# Side-chain substitutions in a minibinder against a fungal carboxylic ester hydrolase

The site on this carboxylic ester hydrolase from leotiomyceta posed a mixed chemical problem. It consisted largely of loops, where aromatic and aliphatic side chains lay among polar groups and exposed backbone. A binder had to cover the nonpolar surfaces while satisfying the hydrogen-bonding groups between them.

Target sequence: MPSSLMLSLAFWASGALAQQSVWGQCGGIGWNGPTSCASGSCCVTQNPWYSQCLPGNSCGGGGSGPASTSTRTTAAQITTTTTTTVATPSSPVPAGSLQQVSNFGTNPTSIQMFIYVPVKVAQNPAIIVALHPCGGSAQQFYGSMKLSSYADSNGFIVIYPQTTQYSNCWDVNNPGSLTHGGSGDATGIISMINFTLSKFNGNKDKVFVMGASSGAMMTNVMVGSYPDVFEAGASYSGVAFACLAGSTTPPTPMGSNQTCAQGLQHTPEQWAAYVRNAYPGYSGKRPRMQVIHGLADTLVRPQCGYEQLKQWSAVLGLTNTNNGTNPAAGSQYNQINYGDGSKLVGYFGQGVGHYAPPNEPVMLKFFGLI

Starting binder, a three-helix design of 63 residues: DEMEEIRAEFLEIVNAFSEMDGLFTEEAHKKMLKFIKEFNKEAKKGNAKKAKELVEEMKSALL

Here is the predicted structure of the unmutated complex.
């Protein structure tokens, strides 16, 4: 008899069923502790990741507290693209799937380049830079949006930069990125654009940038530091250019007297000065901006959306003209127009949290790509 | 009272994470689970100072 069979049967032990104290976790993804709550409390599902014992005498929906059925998106999603080959400046970049590129130029912070080239690429393609949030990746951002499907239909190229420092957060606090011609993550992103323009005969007048959370903050950095490169940007749940300047890590956690993510306010003149100081003496055309923010965002407060509009309106010399709705943006979004709305527009979503869903048609129309 | 505010901030962060549409890496998921575990530990002890430090660290990791 193999001794291994005896070992597999010898040690079945049930953990004792214990009641969780009030305020303690009683459920959620990855939870293997108590799911019953002490008398006088009920297990309340807050989200798929966390259930908590709360004071109460009526326990609905089964007081054991496993994660409730949610119609929300799961915490993990299957990406549709798993094949990545590394390309170099001298080698082909395969079309129709996400590809890694190495040696794309000056890259002082060692960020990574990923690119999607559609099979039917345009003769002089437009370029969109898509910047992932903290904790994300190029692969995950590529898979979470329909931007590559729109690239297939419209012939533009999408660059997916990837940072690996500070839990995959962009260096939006770094003077090197906040300065034209500096030495931060922004420098590597510009190198990726220049590589792509050269490799594919890209349209230098149709370069765009978009991102979510940290990537939206970096969108503002790129537009502010490189106004000569970008035609327009779209910021999903970001903060104004230089809001995190002087912080030691990106993004800055909420601390005493450092409240960028809580809605740090400056005058229009102060906000514009930060942008103009990124590239002293620049007198050319400034990029257009679309600002998207959820009114239920508790991580980056909605005031940060209004502060971005304040900053860009001062930089662009525009005033708020009308507010309204756009049916394509969704009925929950209020629209804030500056000038005729073609150069600066805000969308603020009632009941929308920190991770506002991407709206590629509305963004691409603003870019003039559809 | 102080711990109630910290628990509310903790929940805001976990809610924001759960609203994700597959935007986080496996490493970020592991970090979130670790932070939930460490928060539970310090909150059970009533250690408001350490619990607040964990909340601030989690906010940084999710932006």
């Amino acid at each position: 008899m193999p001794s291994s069979l005896m070992l597999s049967l010898a040690f079945w032990a049930s953990g004792a069923l214990a009641q969780q104290s009030v305020w303690g976790q009683c459920g959620g993804i990855g939870w293997n502790g108590p799911t019953s709550c002490a008398s006088g409390s009920c297990c309340v599902t807050q989200n798929p990741w966390y259930s908590q014992c709360l004071p109460g005498n009526s326990c609905g929906g089964g007081g054991s507290g496993p994660a409730s059925t949610s119609t929300r998106t799961t915490a993990a999603q299957i990406t549709t693209t798993t094949t990545t080959t590394v390309a170099t400046p001298s080698s082909p970049v395969p079309a129709g799937s996400l590809q890694q590129v190495s040696n794309f130029g000056t890259n002082p912070t060692s960020i990574q380049m990923f690119i999607y080239v559609p099979v039917k690429v345009a003769q002089n393609p437009a370029i969109i830079v898509a910047l992932h949030p903290c904790g994300g990746s190029a692969q995950q951002f590529y898979g979470s949006m329909k931007l590559s499907s729109y690239a297939d239909s419209n012939g533009f190229i999408v660059i997916y930069p990837q940072t690996t420092q500070y839990s995959n957060c962009w260096d939006v606090n770094n003077p090197g990125s906040l300065t034209h011609g500096g030495s931060g993550d922004a420098t590597g992103i510009i190198s990726m654009i220049n590589f792509t323009l050269s490799k594919f005969n890209g349209n230098k007048d149709k370069v765009f940038v978009m991102g979510a959370s940290s990537g939206a903050m970096m969108t503002n950095v790129m537009v502010g530091s490189y106004p000569d490169v970008f035609e327009a940007g779209a910021s999903y749940s970001g903060v104004a250019f230089a809001c995190l300047a002087g912080s030691t890590t990106p993004p800055t956690p909420m601390g005493s007297n450092q409240t960028c993510a809580q809605g740090l306010q400056h005058t229009p003149e102060q906000w514009a000065a930060y942008v103009r100081n990124a590239y002293p003496g620049y007198s050319g055309k400034r990029p257009r901006m679309q600002v998207i923010h959820g009114l239920a965002d508790t991580l980056v407060r909605p005031q940060c959306g209004y502060e971005q509009l304040k900053q860009w309106s001062a930089v662009l010399g525009l005033t708020n003209t009308n507010n309204g709705t756009n049916p394509a943006a969704g009925s929950q979004y209020n629209q804030i127009n500056y000038g005729d709305g073609s150069k600066l527009v805000g969308y603020f979503g009632q009941g929308v949290g920190h991770y506002a869903p991407p709206n590629e048609p509305v963004m691409l129309k603003f870019f003039g790509l559809i | 009272d102080e711990m109630e505010e910290i628990r509310a901030e903790f929940l805001e962060i976990v809610n924001a994470f759960s609203e994700m549409d597959g935007l986080f890496t496996e490493e970020a998921h592991k970090k979130m689970l670790k932070f939930i575990k460490e928060f539970n530990k310090e909150a059970k002890k009533g250690n408001a100072k350490k619990a607040k430090e964990l909340v601030e660290e989690m906010k940084s990791a999710l932006l």

All structures and effects were computed rather than measured, and each comparison rested on how a structure prediction model scored the interface. Each candidate was made from the best design so far, called the reference, and compared with it.

## 1. Isoleucine 36 to methionine

Ile36, in the binder's second helix, rested against target Tyr50. Methionine was predicted to stabilize the complex greatly and was carried forward. It kept that contact, while binder Leu11 and Val14 also reached Tyr50. The unbranched, flexible side chain may have let both helices settle around the ring.

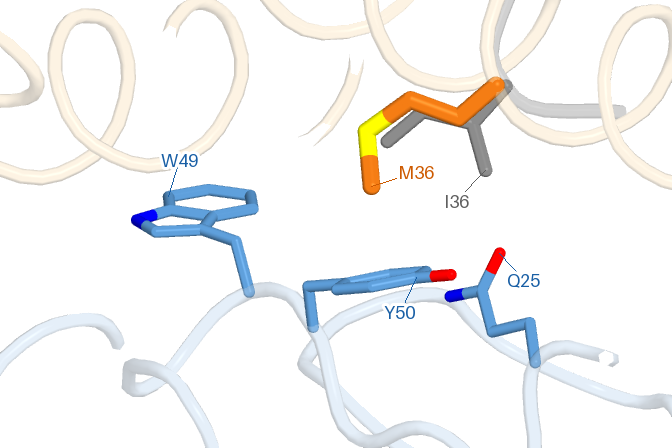
Isoleucine 36 (gray) to methionine (orange), with target Gln25, Trp49 and Tyr50 (blue). These views use one predicted model apiece and draw its polar contacts as dashes; the text goes by what most predictions agree on, which may be fewer bonds.

## 2. Glycine 22 to phenylalanine

Binder Gly22, late in the first helix, only grazed target Gln140. Predicted binding was reduced, and the reference stood. The new ring lay against target Ser144 and Tyr355, but binder Val14 and Leu63 lost backbone hydrogen bonds, suggesting that its bulk shifted the binder.

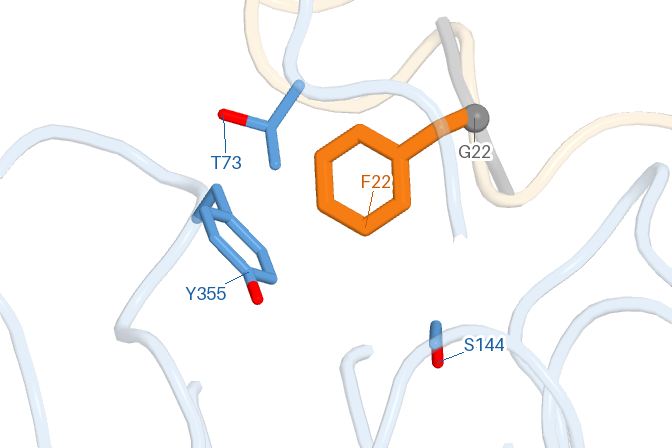
Glycine 22 to phenylalanine, with target Thr73, Ser144 and Tyr355.

## 3. Glycine 22 to phenylalanine and serine 60 to isoleucine

Binder Gly22 had little contact, and Ser60, in the third helix, touched target Thr252. The pair was predicted to be advantageous and entered the reference. Phe22 again met target Ser144 and Tyr355, while Ile60 spread across target Thr252, Met254 and Gly255. Comparison with candidate 2 pointed to isoleucine as the helpful change, probably because it covered more of this loop.

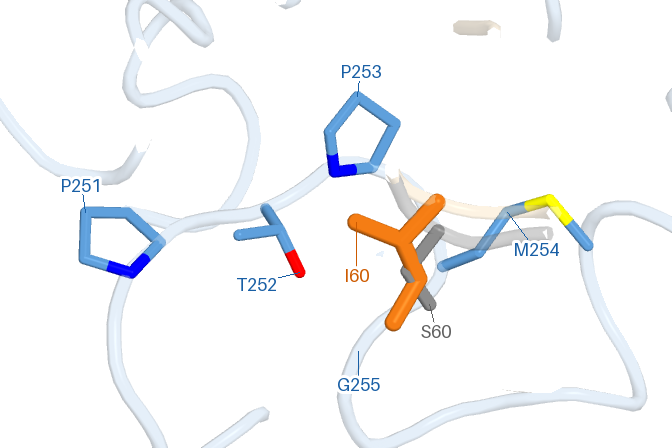
Serine 60 to isoleucine, with target Pro251, Thr252, Pro253, Met254 and Gly255.

## 4. Alanine 16 to isoleucine

Ala16, in the binder's first helix, contacted target Leu299. The predicted effect was positive, and the substitution was kept. Ile16 reached target His354, and binder Glu12 gained a hydrogen bond to target Thr298. The larger hydrophobic group plausibly filled space that a methyl had left open.

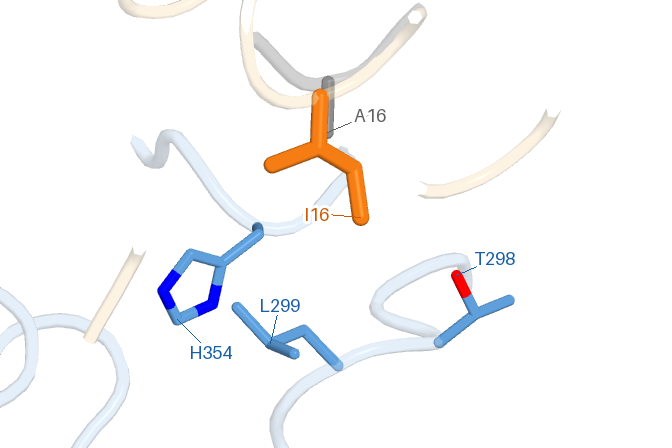
Alanine 16 to isoleucine, with target Thr298, Leu299 and His354.

## 5. Glutamate 9 to aspartate and phenylalanine 24 to leucine

Binder Glu9, in the first helix, had no persistent partner, while Phe24, in the following loop, lay on target Gly135. The candidate was inferior by the score and was dropped. Leu24 kept its contact and added a backbone hydrogen bond to target Gln140, but binder Glu19 and Met20 left target Tyr355. That loss, or aspartate's weaker helix preference, may have mattered; the substitutions were not separated.

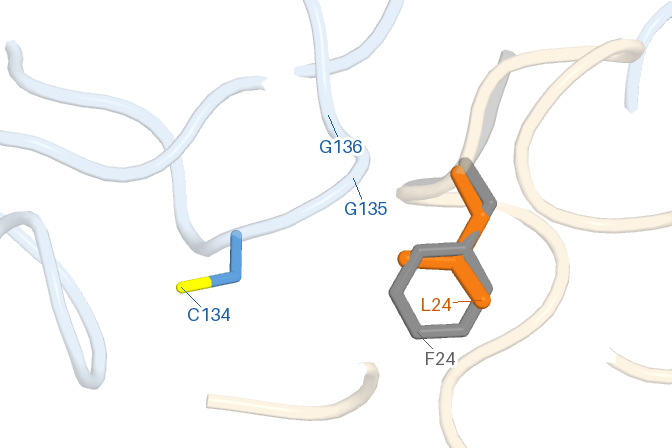
Phenylalanine 24 to leucine, with target Cys134, Gly135 and Gly136.

## 6. Glutamate 19 to aspartate, phenylalanine 24 to leucine and histidine 29 to arginine

In and around the binder's first loop, Glu19, Phe24 and His29 touched target Tyr355, Gly135 and Trp49, respectively. Predicted binding improved, and all three substitutions were retained. The Leu24 backbone again bonded to target Gln140, whereas Asp19 and Arg29 made only marginal contacts. Since candidate 5 had the same bond, the contacts did not explain the gain, and no single substitution could be credited.

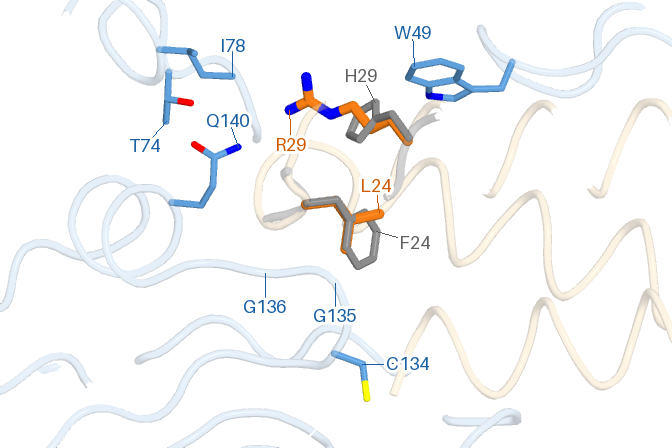
Phenylalanine 24 to leucine and histidine 29 to arginine, with target residues including Trp49, Gly135 and Gln140.

## 7. Phenylalanine 22 to tyrosine, leucine 33 to alanine and lysine 59 to serine

One residue changed in each binder helix: Phe22 had contacted target Ser144 and Tyr355, Leu33 target Trp49, and Lys59 target Leu299. The combination was predicted to be damaging and was not kept. Tyr22 added a hydrogen bond to target Tyr355, but Ala33 and Ser59 scarcely reached the target. Lost packing at the shortened side chains may have outweighed the new bond.

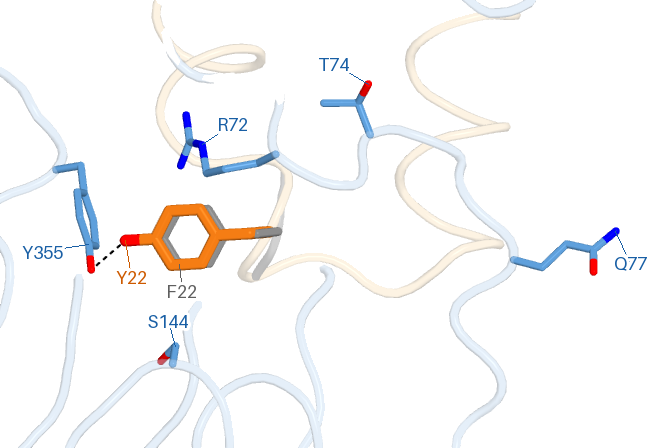
Phenylalanine 22 to tyrosine, with target residues including Arg72, Ser144 and Tyr355.

## 8. Phenylalanine 10 to tyrosine

Binder Phe10, in the first helix, sat against target Tyr50. Predicted binding was essentially unchanged, so phenylalanine stayed. Tyrosine made the same contact, suggesting that the ring did the work and the hydroxyl added little.

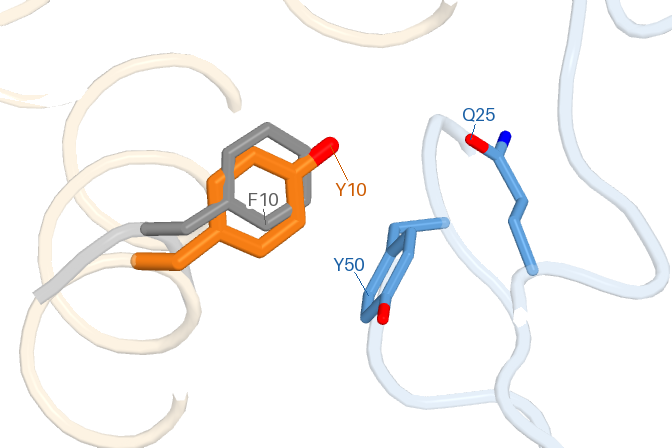
Phenylalanine 10 to tyrosine, with target Gln25 and Tyr50.

## 9. Phenylalanine 22 to histidine

Binder Phe22 bridged target Ser144 and Tyr355. Histidine was predicted to be tolerated, without displacing the reference. It lost Ser144 but kept Tyr355 and formed a hydrogen bond to it, perhaps offsetting the smaller ring.

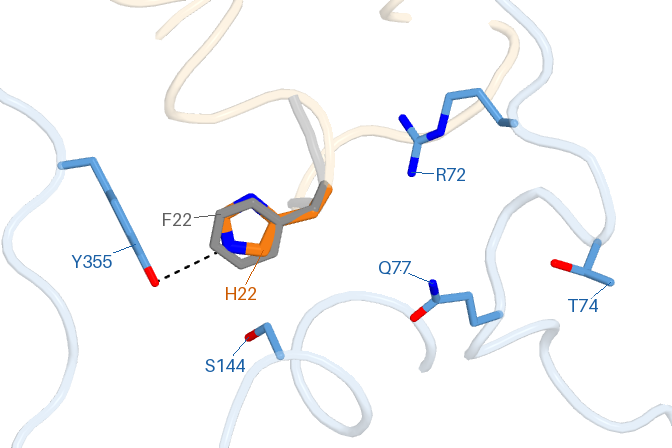
Phenylalanine 22 to histidine, with target residues including Arg72, Ser144 and Tyr355.

## 10. Alanine 28 to leucine

Ala28, early in the binder's second helix, lay against target Gly135. Leucine was predicted to destabilize the complex severely and was discarded. It gained no new partner. Because glycine lets neighbors approach the backbone closely, there was probably room for little more than a methyl.

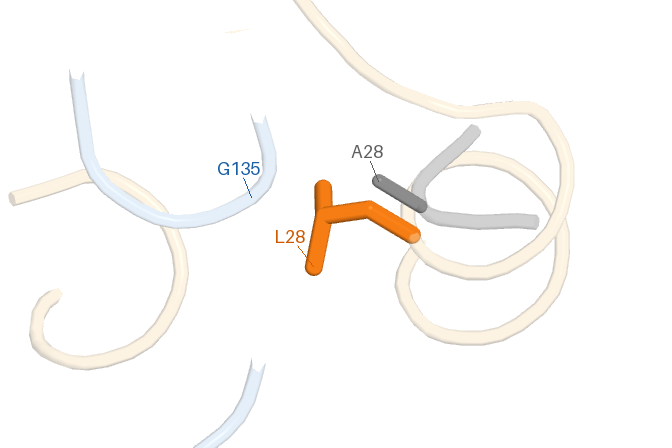
Alanine 28 to leucine, with target Gly135.

## 11. Leucine 62 to valine

The backbone of binder Leu62, ending the third helix, formed a hydrogen bond with target His354. The predicted effect was strongly negative, and leucine remained. With valine, the bond moved to target Tyr355, and binder Thr25 and Asn40 each lost a hydrogen bond to the target backbone. Beta-branching, which suits helices poorly, may have disturbed the terminus and the binder's overall seating.

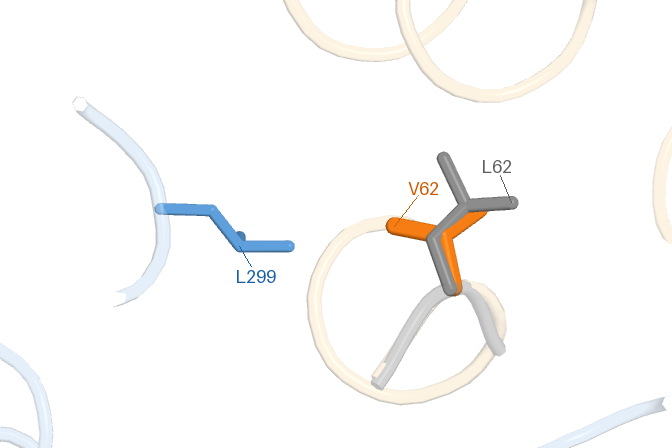
Leucine 62 to valine, with target Leu299.

## 12. Threonine 25 to methionine

Binder loop residue Thr25 bonded to the target Gly135 backbone through both its own backbone and its hydroxyl, and touched target Gly136. Methionine reduced predicted binding and was rejected. It kept the backbone bond and reached target Ser137, but the extra packing apparently could not replace the hydroxyl's bond. Binder Met36 also lost contact with target Tyr50.

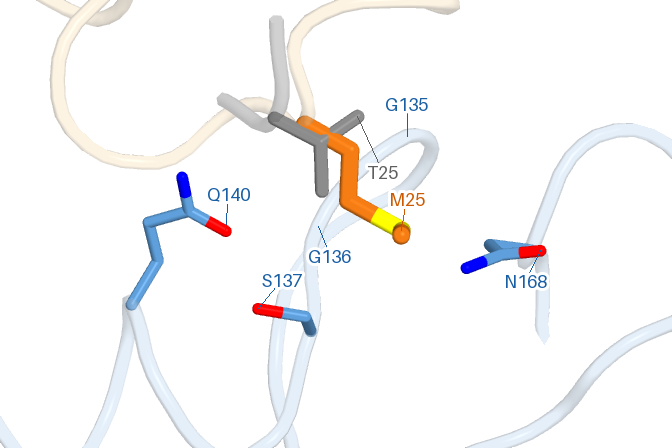
Threonine 25 to methionine, with target residues including Gly135, Gly136 and Ser137.

## 13. Leucine 33 to isoleucine

Leu33, in the binder's second helix, leaned on target Trp49. The candidate was about level by the score, and the reference was retained. Ile33 kept Trp49 and added target Gly30, suggesting that either isomer supplied enough nonpolar surface.

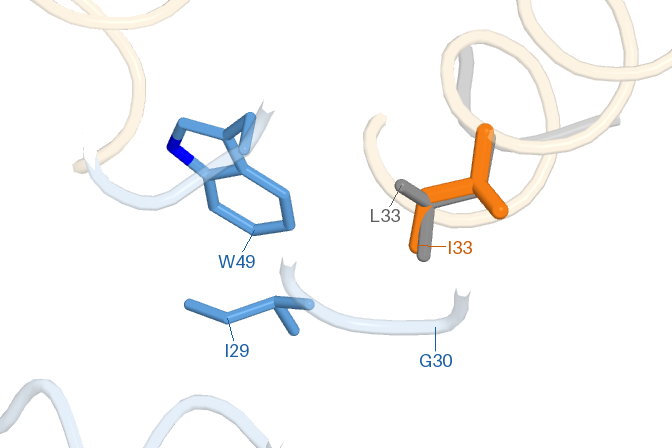
Leucine 33 to isoleucine, with target Ile29, Gly30 and Trp49.

## 14. Aspartate 19 to glutamate, phenylalanine 22 to glycine and methionine 36 to isoleucine

These substitutions restored three starting residues. Binder Asp19 had brushed target Arg72 and Tyr355, Phe22 had covered target Ser144 and Tyr355, and Met36 had spanned target Trp49 and Tyr50. The reversal was predicted to be highly damaging and was not adopted. Glu19 and Gly22 made only faint contacts, and Ile36 kept Tyr50 alone. Candidate 1 made the loss of methionine a likely contributor, although it was not isolated here.

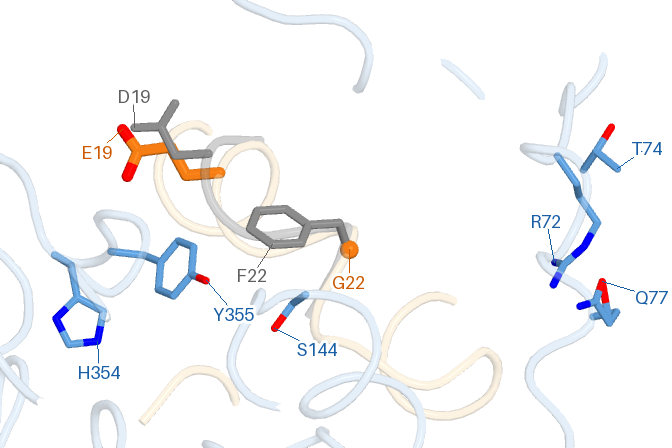
Phenylalanine 22 to glycine and aspartate 19 to glutamate, with target residues including Arg72, Ser144, His354 and Tyr355.

## The final design and the target's preferences

Candidate 6 was the best overall, with predicted binding far above the start and a confidently modelled interface. It carried the new residues Ile16, Asp19, Phe22, Leu24, Arg29, Met36 and Ile60.

Final sequence: DEMEEIRAEFLEIVNIFSDMDFLLTEEARKKMLKFMKEFNKEAKKGNAKKAKELVEEMKIALL

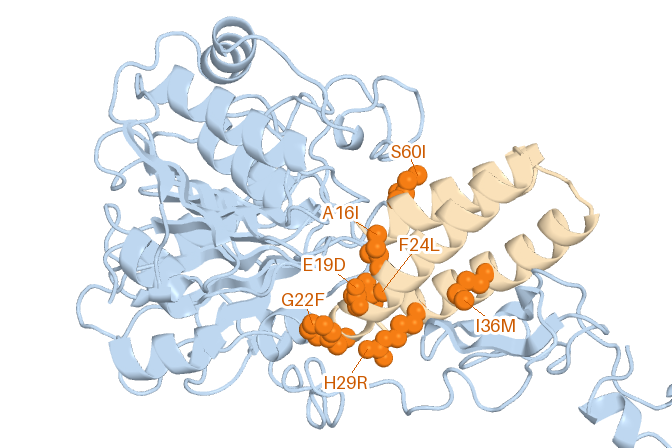
The final complex, with the target pale blue, the binder pale orange and side chains that differ from the start as orange spheres.

The predictions favored nonpolar cover for target Trp49 and Tyr50: methionine at binder position 36, with either phenylalanine or tyrosine at 10 and leucine or isoleucine at 33. They also favored isoleucine at 16, beside target Leu299 and His354, and at 60, although the latter's contacts did not persist in the final model. Position 22 accepted phenylalanine or histidine, but phenylalanine introduced alone was unfavorable.

Against target Gly135, the predictions favored a small residue at binder position 28 and a hydrogen-bonding threonine at 25. Leucine was preferred at 62, where the binder's last two residues bonded to the target through their backbone. The changes to avoid, by these predictions, were added bulk at 28, methionine at 25, and beta-branched side chains at 36 or 62.